Mutating an antibody Fv against Metabacillus hydroxyisourate hydrolase

Target, hydroxyisourate hydrolase from Metabacillus: MTITLSIHVLDLNSGVPAEGVKIEFWKIDETNMYLVTKFITNQDGRITPQLIEQAGEYQLLFYIGDYFKSKTIHLSKPMFLNKVPIQFGIEISNRNYHIPLLISPWGYQTYRGS

Starting heavy (HC) and light (LC) variable domains, each numbered sequentially: VH: QVQLQQSGSEMARPGASVKLPCKASGDTFNDSDIHWVKQRHGHGPEWIGNIYVMSDYINYAEKFKNKVTLTVDRSSRTVYMHLSRLTSEDSAVYYCTRLDLGTQVYYWGQGTSLTVSS VL: DILMTQTPLSLPVSLGDQASISCRSSQNVPEFNGKSYFEWYLQRPGQSPKLLIYKASTRASGVPDRFSGSGSGTDFTLKISRVEAEDLGIYYCFQENDDYLTFGGGTKLEIK

This is the structural model for those sequences.
Amino acid sequence: MTITLSIHVLDLNSGVPAEGVKIEFWKIDETNMYLVTKFITNQDGRITPQLIEQAGEYQLLFYIGDYFKSKTIHLSKPMFLNKVPIQFGIEISNRNYHIPLLISPWGYQTYRGS
Amino acid sequence: QVQLQQSGSEMARPGASVKLPCKASGDTFNDSDIHWVKQRHGHGPEWIGNIYVMSDYINYAEKFKNKVTLTVDRSSRTVYMHLSRLTSEDSAVYYCTRLDLGTQVYYWGQGTSLTVSS
Amino acid sequence: DILMTQTPLSLPVSLGDQASISCRSSQNVPEFNGKSYFEWYLQRPGQSPKLLIYKASTRASGVPDRFSGSGSGTDFTLKISRVEAEDLGIYYCFQENDDYLTFGGGTKLEIK
């Protein structure tokens, strides 16, 4: 079984892909969370697609606060949005999972893409 | 159990470069976060940096970022630490260590003793 | 940057004594499910560090019950109820924060 994970982050505040967003990829096992790896988005707001070997529950944690701080825009203290968690499930089928994330300093949206 | 295999001893001349292996055994290599630690004789351990095998995401401690390069050879299940422009101050034991996902504790290699002398 | 300060630097004891080692972190140690991600290691000459305590108070497999850890926030303590010859060496506190591994300066447990 081969499962592909892809991610795309769009900066709705500036209307461009969000380059340089740090992302943590966690595996959830019953009551524990384990950090599997980290990513940083490229100039297209994407990561290199990853092959996932195990079905189960996962979390992506997006460091959008650090991203917006680097954009020299005015931000509140504390920031309204700093780190955005998205918990999701991966089934044991041979599927592609695409996680789009639309971000601004004041809101975000995600869904299962295709 | 995860095992980290390091070379026991390495010798090098000043100005040269070396490449220290850390081979992971077990079936979790792709999920590994491999850290490197320097310990000079008579001193405490000092963190060098880490690499996430899955993504090649790398961090270096500021003092080592111009001395060290971390790489992964997935076919041999080995992480390498490259040390450049060696001096006698690079003589130390170098450990690799990784977090075991199940137990959430770090497992350590036996260490590589690097001696830099002419 | 996180600093961890161990006290004492050297701890001379007689066999059978109780020993206590303190470690203070310059920042709160991260917690998960009420457990601080904080460890204690013993290093004997020529060996890699050996884990004694993890999650601040949980003994690692094979570690005798004379070792105990406690603390939270910024202050942590390792206690040895009855020191034995095999307990001699240098003790280090340890934490991980955002990939950065930080060690205390070490406490040498040695015979009076």

All structures and binding effects described here were computed, so each is a prediction and none a measurement.

Round 1 introduced HC Tyr52→Asn/HC Leu101→Arg/LC Asp98→Tyr. The mutant was predicted to bind far less avidly than the starting design, which remained the incumbent. HC Tyr52, in CDR-H2, had lain along the target strand from Leu35 to Lys38, and HC Leu101, in CDR-H3, against target Tyr34. LC Asp98, in CDR-L3, had formed salt bridges with target Lys22 and Lys38, despite sitting near Glu24. The mutant could not be placed reliably, so lost packing and lost charge pairing were only possible explanations.

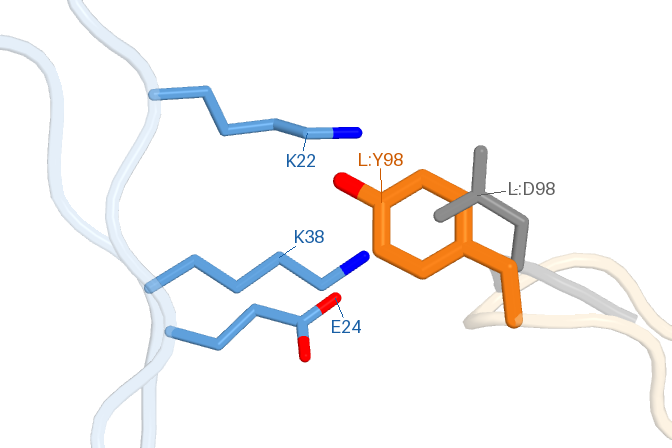
LC Asp98→Tyr overlaid on the earlier pose near target Lys22, Glu24 and Lys38, with the old side chain gray, the new one orange and target residues blue. Dashes in these pictures mark polar contacts in a single prediction; a bond that most other predictions lack is treated as absent in the text.

Round 2 tried HC Met54→Gln/HC Tyr57→Phe, a much weaker predicted binder than the incumbent. In CDR-H2, Met54 had rested on target Phe25, Val36 and Thr37, and Tyr57 on target Lys38 and Phe39. Glutamine brought a polar amide to a largely nonpolar patch, while phenylalanine removed a hydroxyl. No dependable complex emerged to show which mattered.

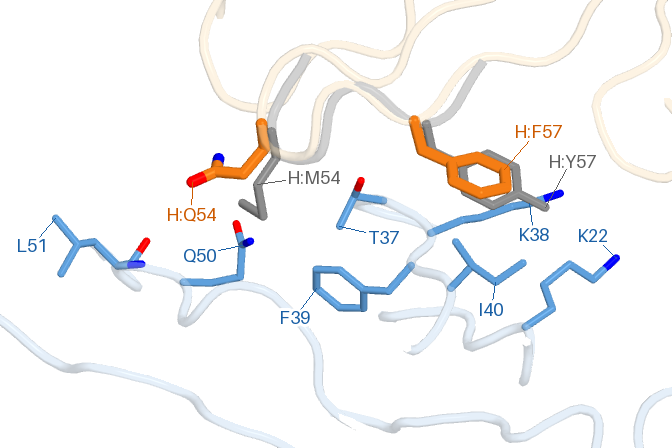
HC Met54→Gln/HC Tyr57→Phe superimposed on the earlier pose, near target Thr37, Lys38, Phe39 and Ile40.

In round 3, HC Met54→Leu/HC Asp56→Glu/HC Tyr57→Trp sharply lowered predicted binding. HC Asp56 had made no lasting target contact, but its two mutated neighbors had. A branched leucine and a bulkier tryptophan may have fitted the strand poorly, although the binding arrangement was too uncertain to tell.

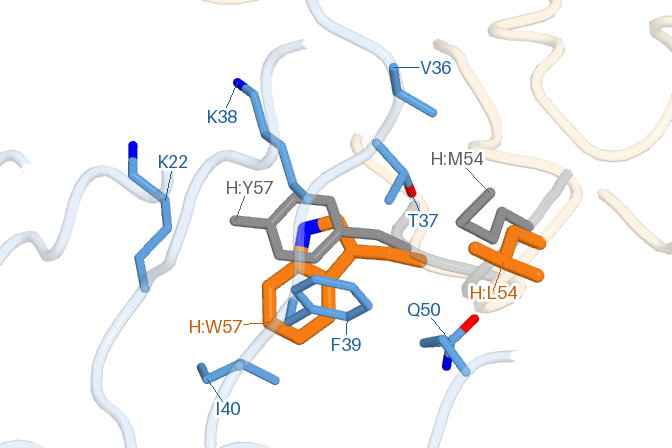
HC Met54→Leu/HC Tyr57→Trp overlaid on the earlier pose, beside target Val36 through Ile40.

Round 4 made the single CDR-H1 mutation HC Asp31→Tyr, and predicted affinity improved. Aspartate had touched only target Val36. Tyrosine kept that contact, packed against target Gln54, and hydrogen-bonded to target Tyr58 and the backbone of Glu53 and Gln54. Its longer reach apparently tied the strand to the neighboring loop, outweighing the loss of the salt bridge between LC Asp98 and target Lys22. This variant became the incumbent.

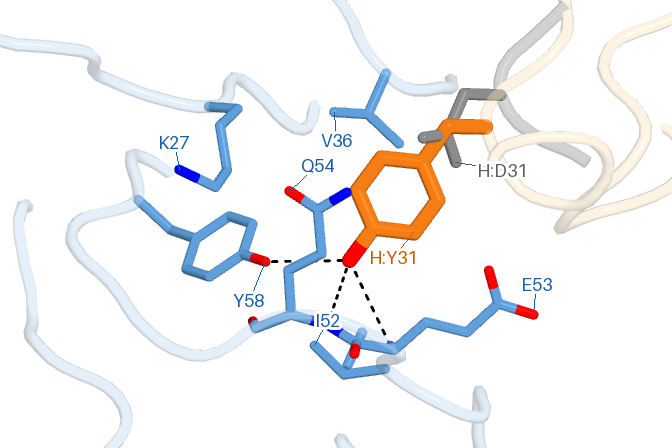
HC Asp31→Tyr with target Val36, Glu53, Gln54 and Tyr58.

The round 5 variant, HC Tyr57→Phe/HC Gln104→Ser/LC Asp99→His, was predicted to bind worse than the new incumbent. HC Phe57 kept target Lys38 and Ile40 but lost Phe39. LC His99 offered target Lys38 a hydrogen bond where aspartate had made a salt bridge. HC Gln104 had only grazed target Tyr34, whereas serine hydrogen-bonded to target Asn32, as did LC Lys55. These new bonds seemingly did not make up for the lost charge pair and reduced packing, which extended to HC Tyr31 and Ser55.

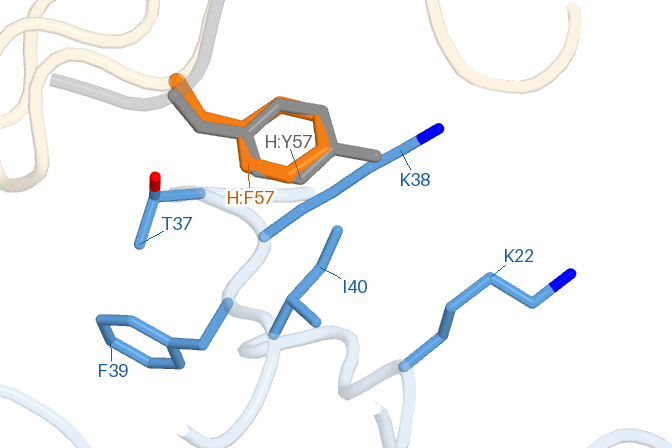
HC Tyr57→Phe beside target Lys38, Phe39 and Ile40.

In round 6, there was reason to expect that HC Tyr52→Asp/LC Asp99→Thr made binding far weaker. The mutations removed both the ring covering target Leu35 to Lys38 and a carboxylate paired with Lys38. Modeling gave no trustworthy placement, leaving the share of each unknown.

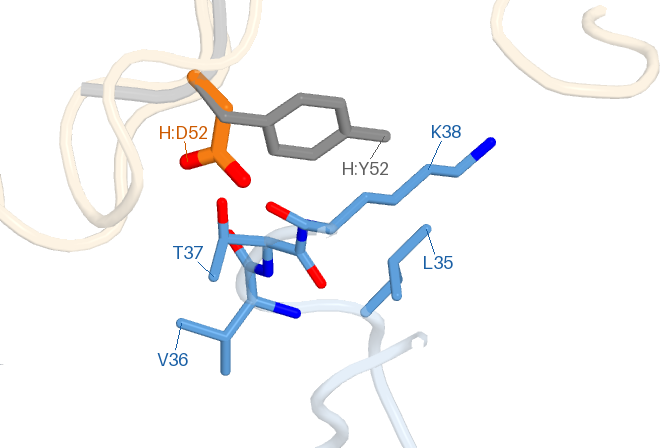
HC Tyr52→Asp superimposed on the earlier pose, along target Leu35 to Lys38.

Round 7 tested HC Met54→Leu alone, and the mutant was expected to bind much less avidly than the incumbent. By then methionine touched target Gln50 and Ile52 as well as Phe25, Val36 and Thr37. Leucine retained only Phe25 and Thr37, while HC Asn30 traded packing against target Glu53 for a hydrogen bond. Both side chains are hydrophobic, which suggested that this site depended on methionine's long, flexible, unbranched shape.

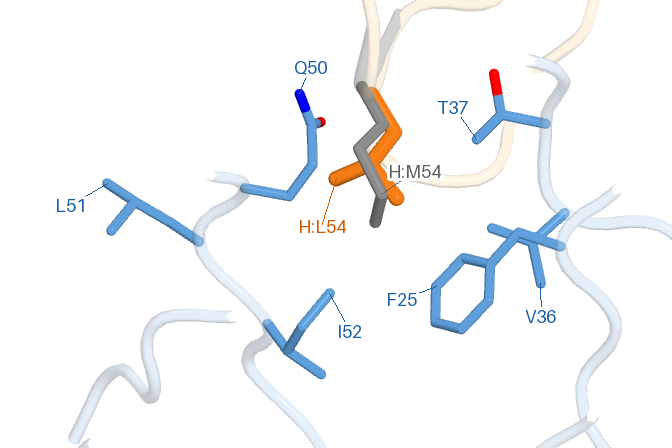
HC Met54→Leu among target Phe25, Val36, Thr37, Gln50 and Ile52.

Round 8 tried HC Gln104→Leu/LC Asp98→Arg, a far weaker binder in the predictions. HC Gln104 had been marginal at target Tyr34, while LC Asp98 had paired with target Lys38 close to Glu24. Arginine might have suited the glutamate, but it would also have faced the positive lysine. Without a reliable model of the complex, that conflict remained conjecture.

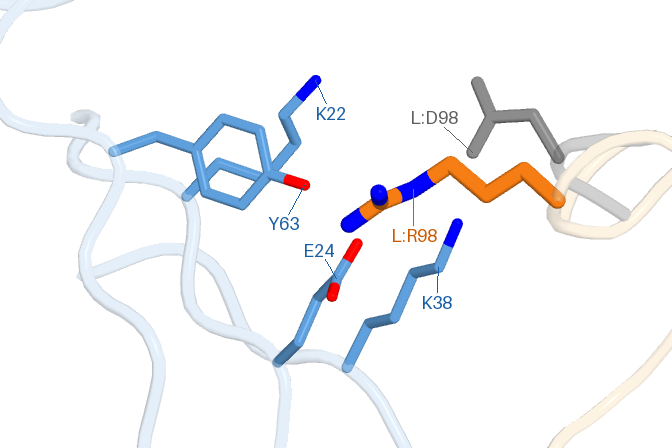
LC Asp98→Arg overlaid on the earlier pose, near target Lys22, Glu24 and Lys38.

In round 9, HC Asp27→Phe/LC Phe32→Arg raised predicted binding. Neither position, in CDR-H1 and CDR-L1 respectively, held a steady target contact in the incumbent or the mutant, although LC Phe32 had touched target Met33 in the starting design. The contacts therefore did not explain the gain. Both mutations were carried forward.

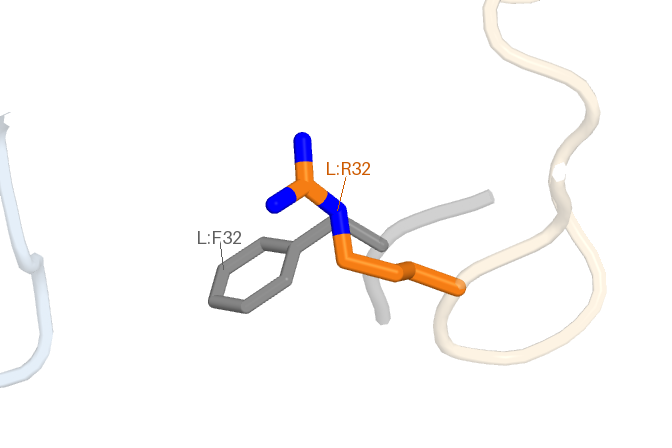
LC Phe32→Arg, with the old binder laid onto the new pose and no target residue near enough to draw.

Round 10 repeated HC Met54→Leu on this new incumbent, and predicted affinity was compromised. Leucine again gave up target Val36, Gln50 and Ile52. HC Asn30 gained a hydrogen bond to target Glu53, but HC Tyr31 lost its bonds to the backbone of target Glu53 and Gln54. A poor fit at position 54 thus appeared able to disturb the neighboring CDR.

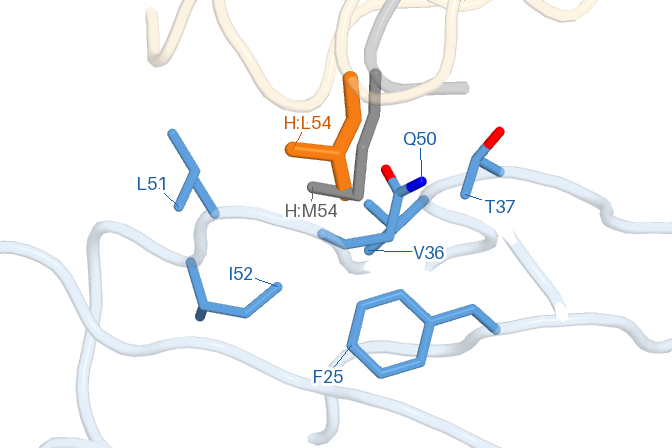
HC Met54→Leu with target Phe25, Val36, Thr37, Gln50 and Ile52.

The round 11 variant, HC Tyr57→Lys/HC Leu101→Val, was expected to bind far worse. HC Tyr57 had covered target Lys38, Phe39 and Ile40, and HC Leu101 had met target Tyr34. Lysine would put a positive charge near target Lys38, and valine has less reach than leucine. Either could have hurt, but the mutant's position on the target was unresolved.

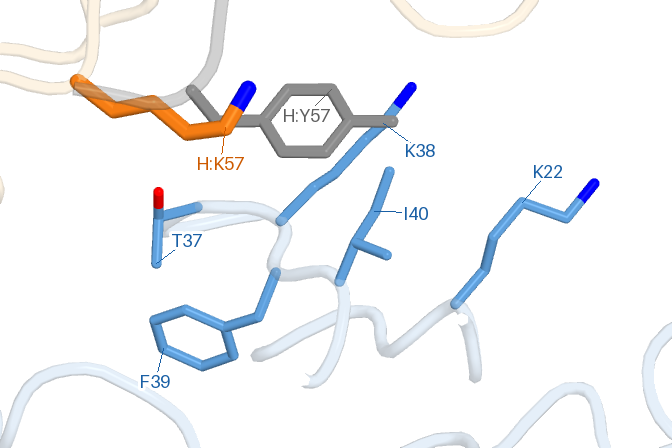
HC Tyr57→Lys near target Lys38, Phe39 and Ile40.

In round 12, HC Tyr52→Leu/HC Met54→Leu was expected to make binding weaker. HC Leu52 kept target Thr37 and Lys38 but no longer reached Leu35 or Val36, and HC Leu54 touched only target Thr37 and Gln50. HC Thr28, Asn30 and Tyr31 also lost contacts with target Glu53 or Gln54. The leucines seemed to cover too little of the strand, though Leu54 had already fared poorly by itself.

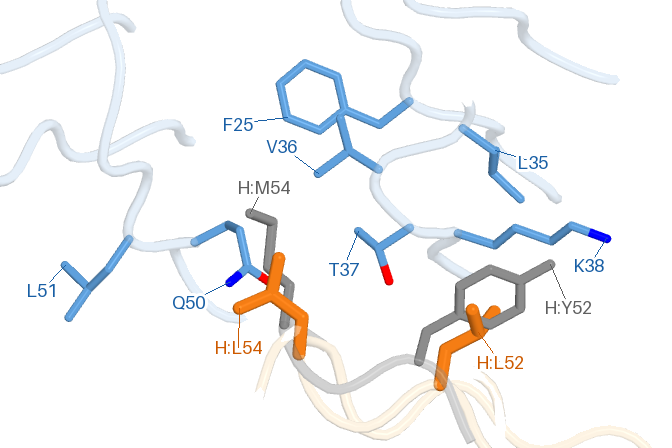
HC Tyr52→Leu/HC Met54→Leu beside target Phe25, Leu35 to Lys38, and Gln50.

Round 13 introduced HC Asn30→Ser/HC Ser32→Glu/HC Leu101→His, and the mutant was predicted to bind more avidly than the incumbent. HC Ser30 hydrogen-bonded to target Glu53, which asparagine had merely touched. HC His101 preserved leucine's contact with target Tyr34, and HC Tyr31 now reached that ring too. Position 32 made no steady contact before or after. The added contacts may have helped, but no single mutation could be credited, and all three entered the incumbent.

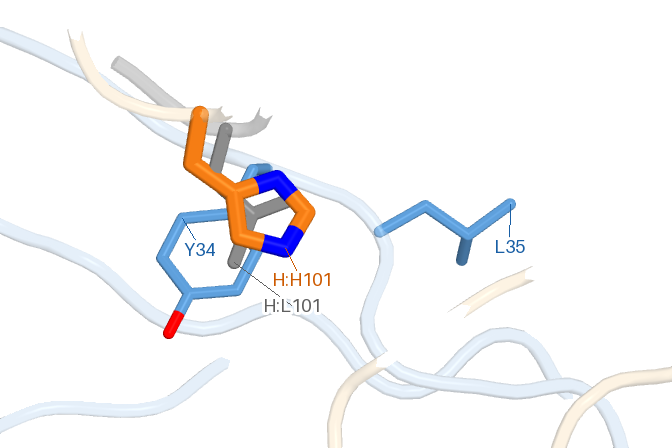
HC Leu101→His next to target Tyr34 and Leu35.

Round 14 tried HC Tyr31→Phe/HC Tyr52→Ile, a much weaker predicted binder. HC Phe31 packed against target Lys27, Val36, Gln54 and Tyr58, but it left Tyr34 and, lacking a hydroxyl, made none of tyrosine's hydrogen bonds. HC Ile52 retained only target Thr37. HC Met54, Ser55 and Tyr57 also lost contacts along the strand, suggesting that both heavy-chain loops had loosened their hold.

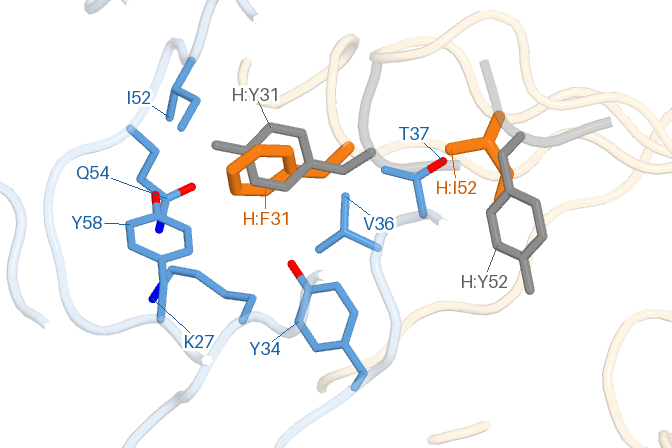
HC Tyr31→Phe/HC Tyr52→Ile with target Lys27, Tyr34, Val36, Thr37, Gln54 and Tyr58.

In round 15, HC Tyr31→Met lowered predicted binding. Methionine maintained packing with target Tyr34, Val36 and Gln54 and added Lys27, yet the hydrogen bonds to target Tyr58 and the loop backbone disappeared. As a lone mutation, it gave the clearest hint that packing could not replace tyrosine's polar contacts.

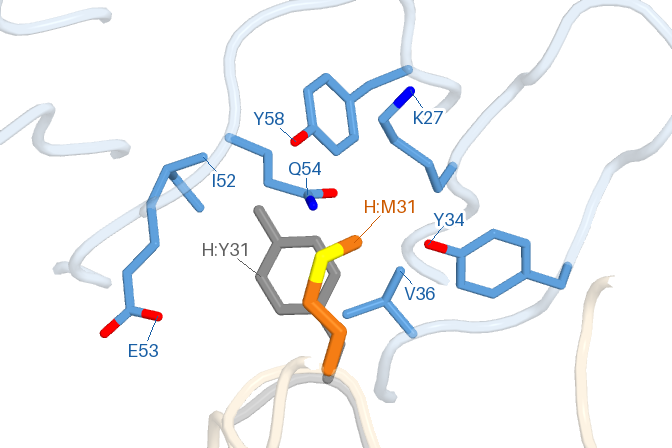
HC Tyr31→Met among target Lys27, Tyr34, Val36, Gln54 and Tyr58.

Round 16 tested HC Tyr31→Asp/LC Asp99→Glu, and predicted affinity was severely compromised. The restored HC Asp31 touched and hydrogen-bonded to target Tyr34 but lost Val36, Glu53, Gln54 and Tyr58. LC Glu99 kept the salt bridge with target Lys38, and LC Asp98 no longer sat close to target Glu24. Together with round 4, this pointed to the missing tyrosine as the likelier cause.

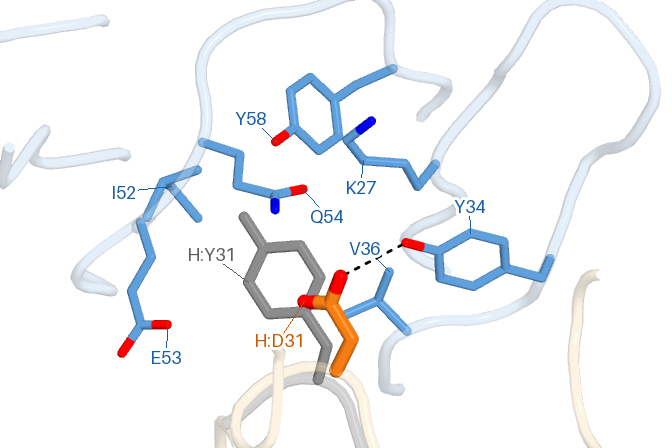
HC Tyr31→Asp with target Tyr34, Val36, Glu53, Gln54 and Tyr58.

The round 13 design was the best overall, with a confidently modeled interface and far better predicted binding than the start. It carried HC Asp27→Phe/HC Asn30→Ser/HC Asp31→Tyr/HC Ser32→Glu/HC Leu101→His/LC Phe32→Arg.

Its sequence: VH: QVQLQQSGSEMARPGASVKLPCKASGFTFSYEDIHWVKQRHGHGPEWIGNIYVMSDYINYAEKFKNKVTLTVDRSSRTVYMHLSRLTSEDSAVYYCTRLDHGTQVYYWGQGTSLTVSS VL: DILMTQTPLSLPVSLGDQASISCRSSQNVPERNGKSYFEWYLQRPGQSPKLLIYKASTRASGVPDRFSGSGSGTDFTLKISRVEAEDLGIYYCFQENDDYLTFGGGTKLEIK

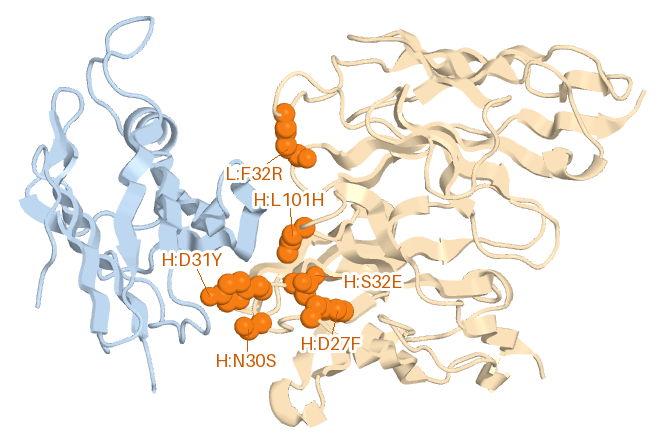
The whole final complex, with the target pale blue, the binder pale orange and side chains that differ from the start as orange spheres.

The predictions favored a binder that covered the target strand from Tyr34 to Ile40 and anchored itself to the loop from Gln50 to Gln54. HC 31 called for tyrosine, combining a ring for packing with hydrogen bonds to target Tyr58 and the loop backbone. HC 54 called for a flexible methionine reaching target Phe25, Val36 and Ile52. Tyrosines at HC 52 and 57 supplied broad cover along the strand, and small hydroxyl-bearing residues at HC 28, 30 and 55 bonded to target Gln54, Glu53 and Thr37, respectively. Leucine or histidine at HC 101 could meet target Tyr34, while aspartates at LC 98 and 99 paired with target Lys38.

The predictions most directly disfavored leucine at HC 54 and giving up the tyrosine at HC 31. They also argued against replacing the tyrosines at HC 52 and 57 or removing the negative charges facing target Lys38, although those changes were only ever tried alongside other mutations.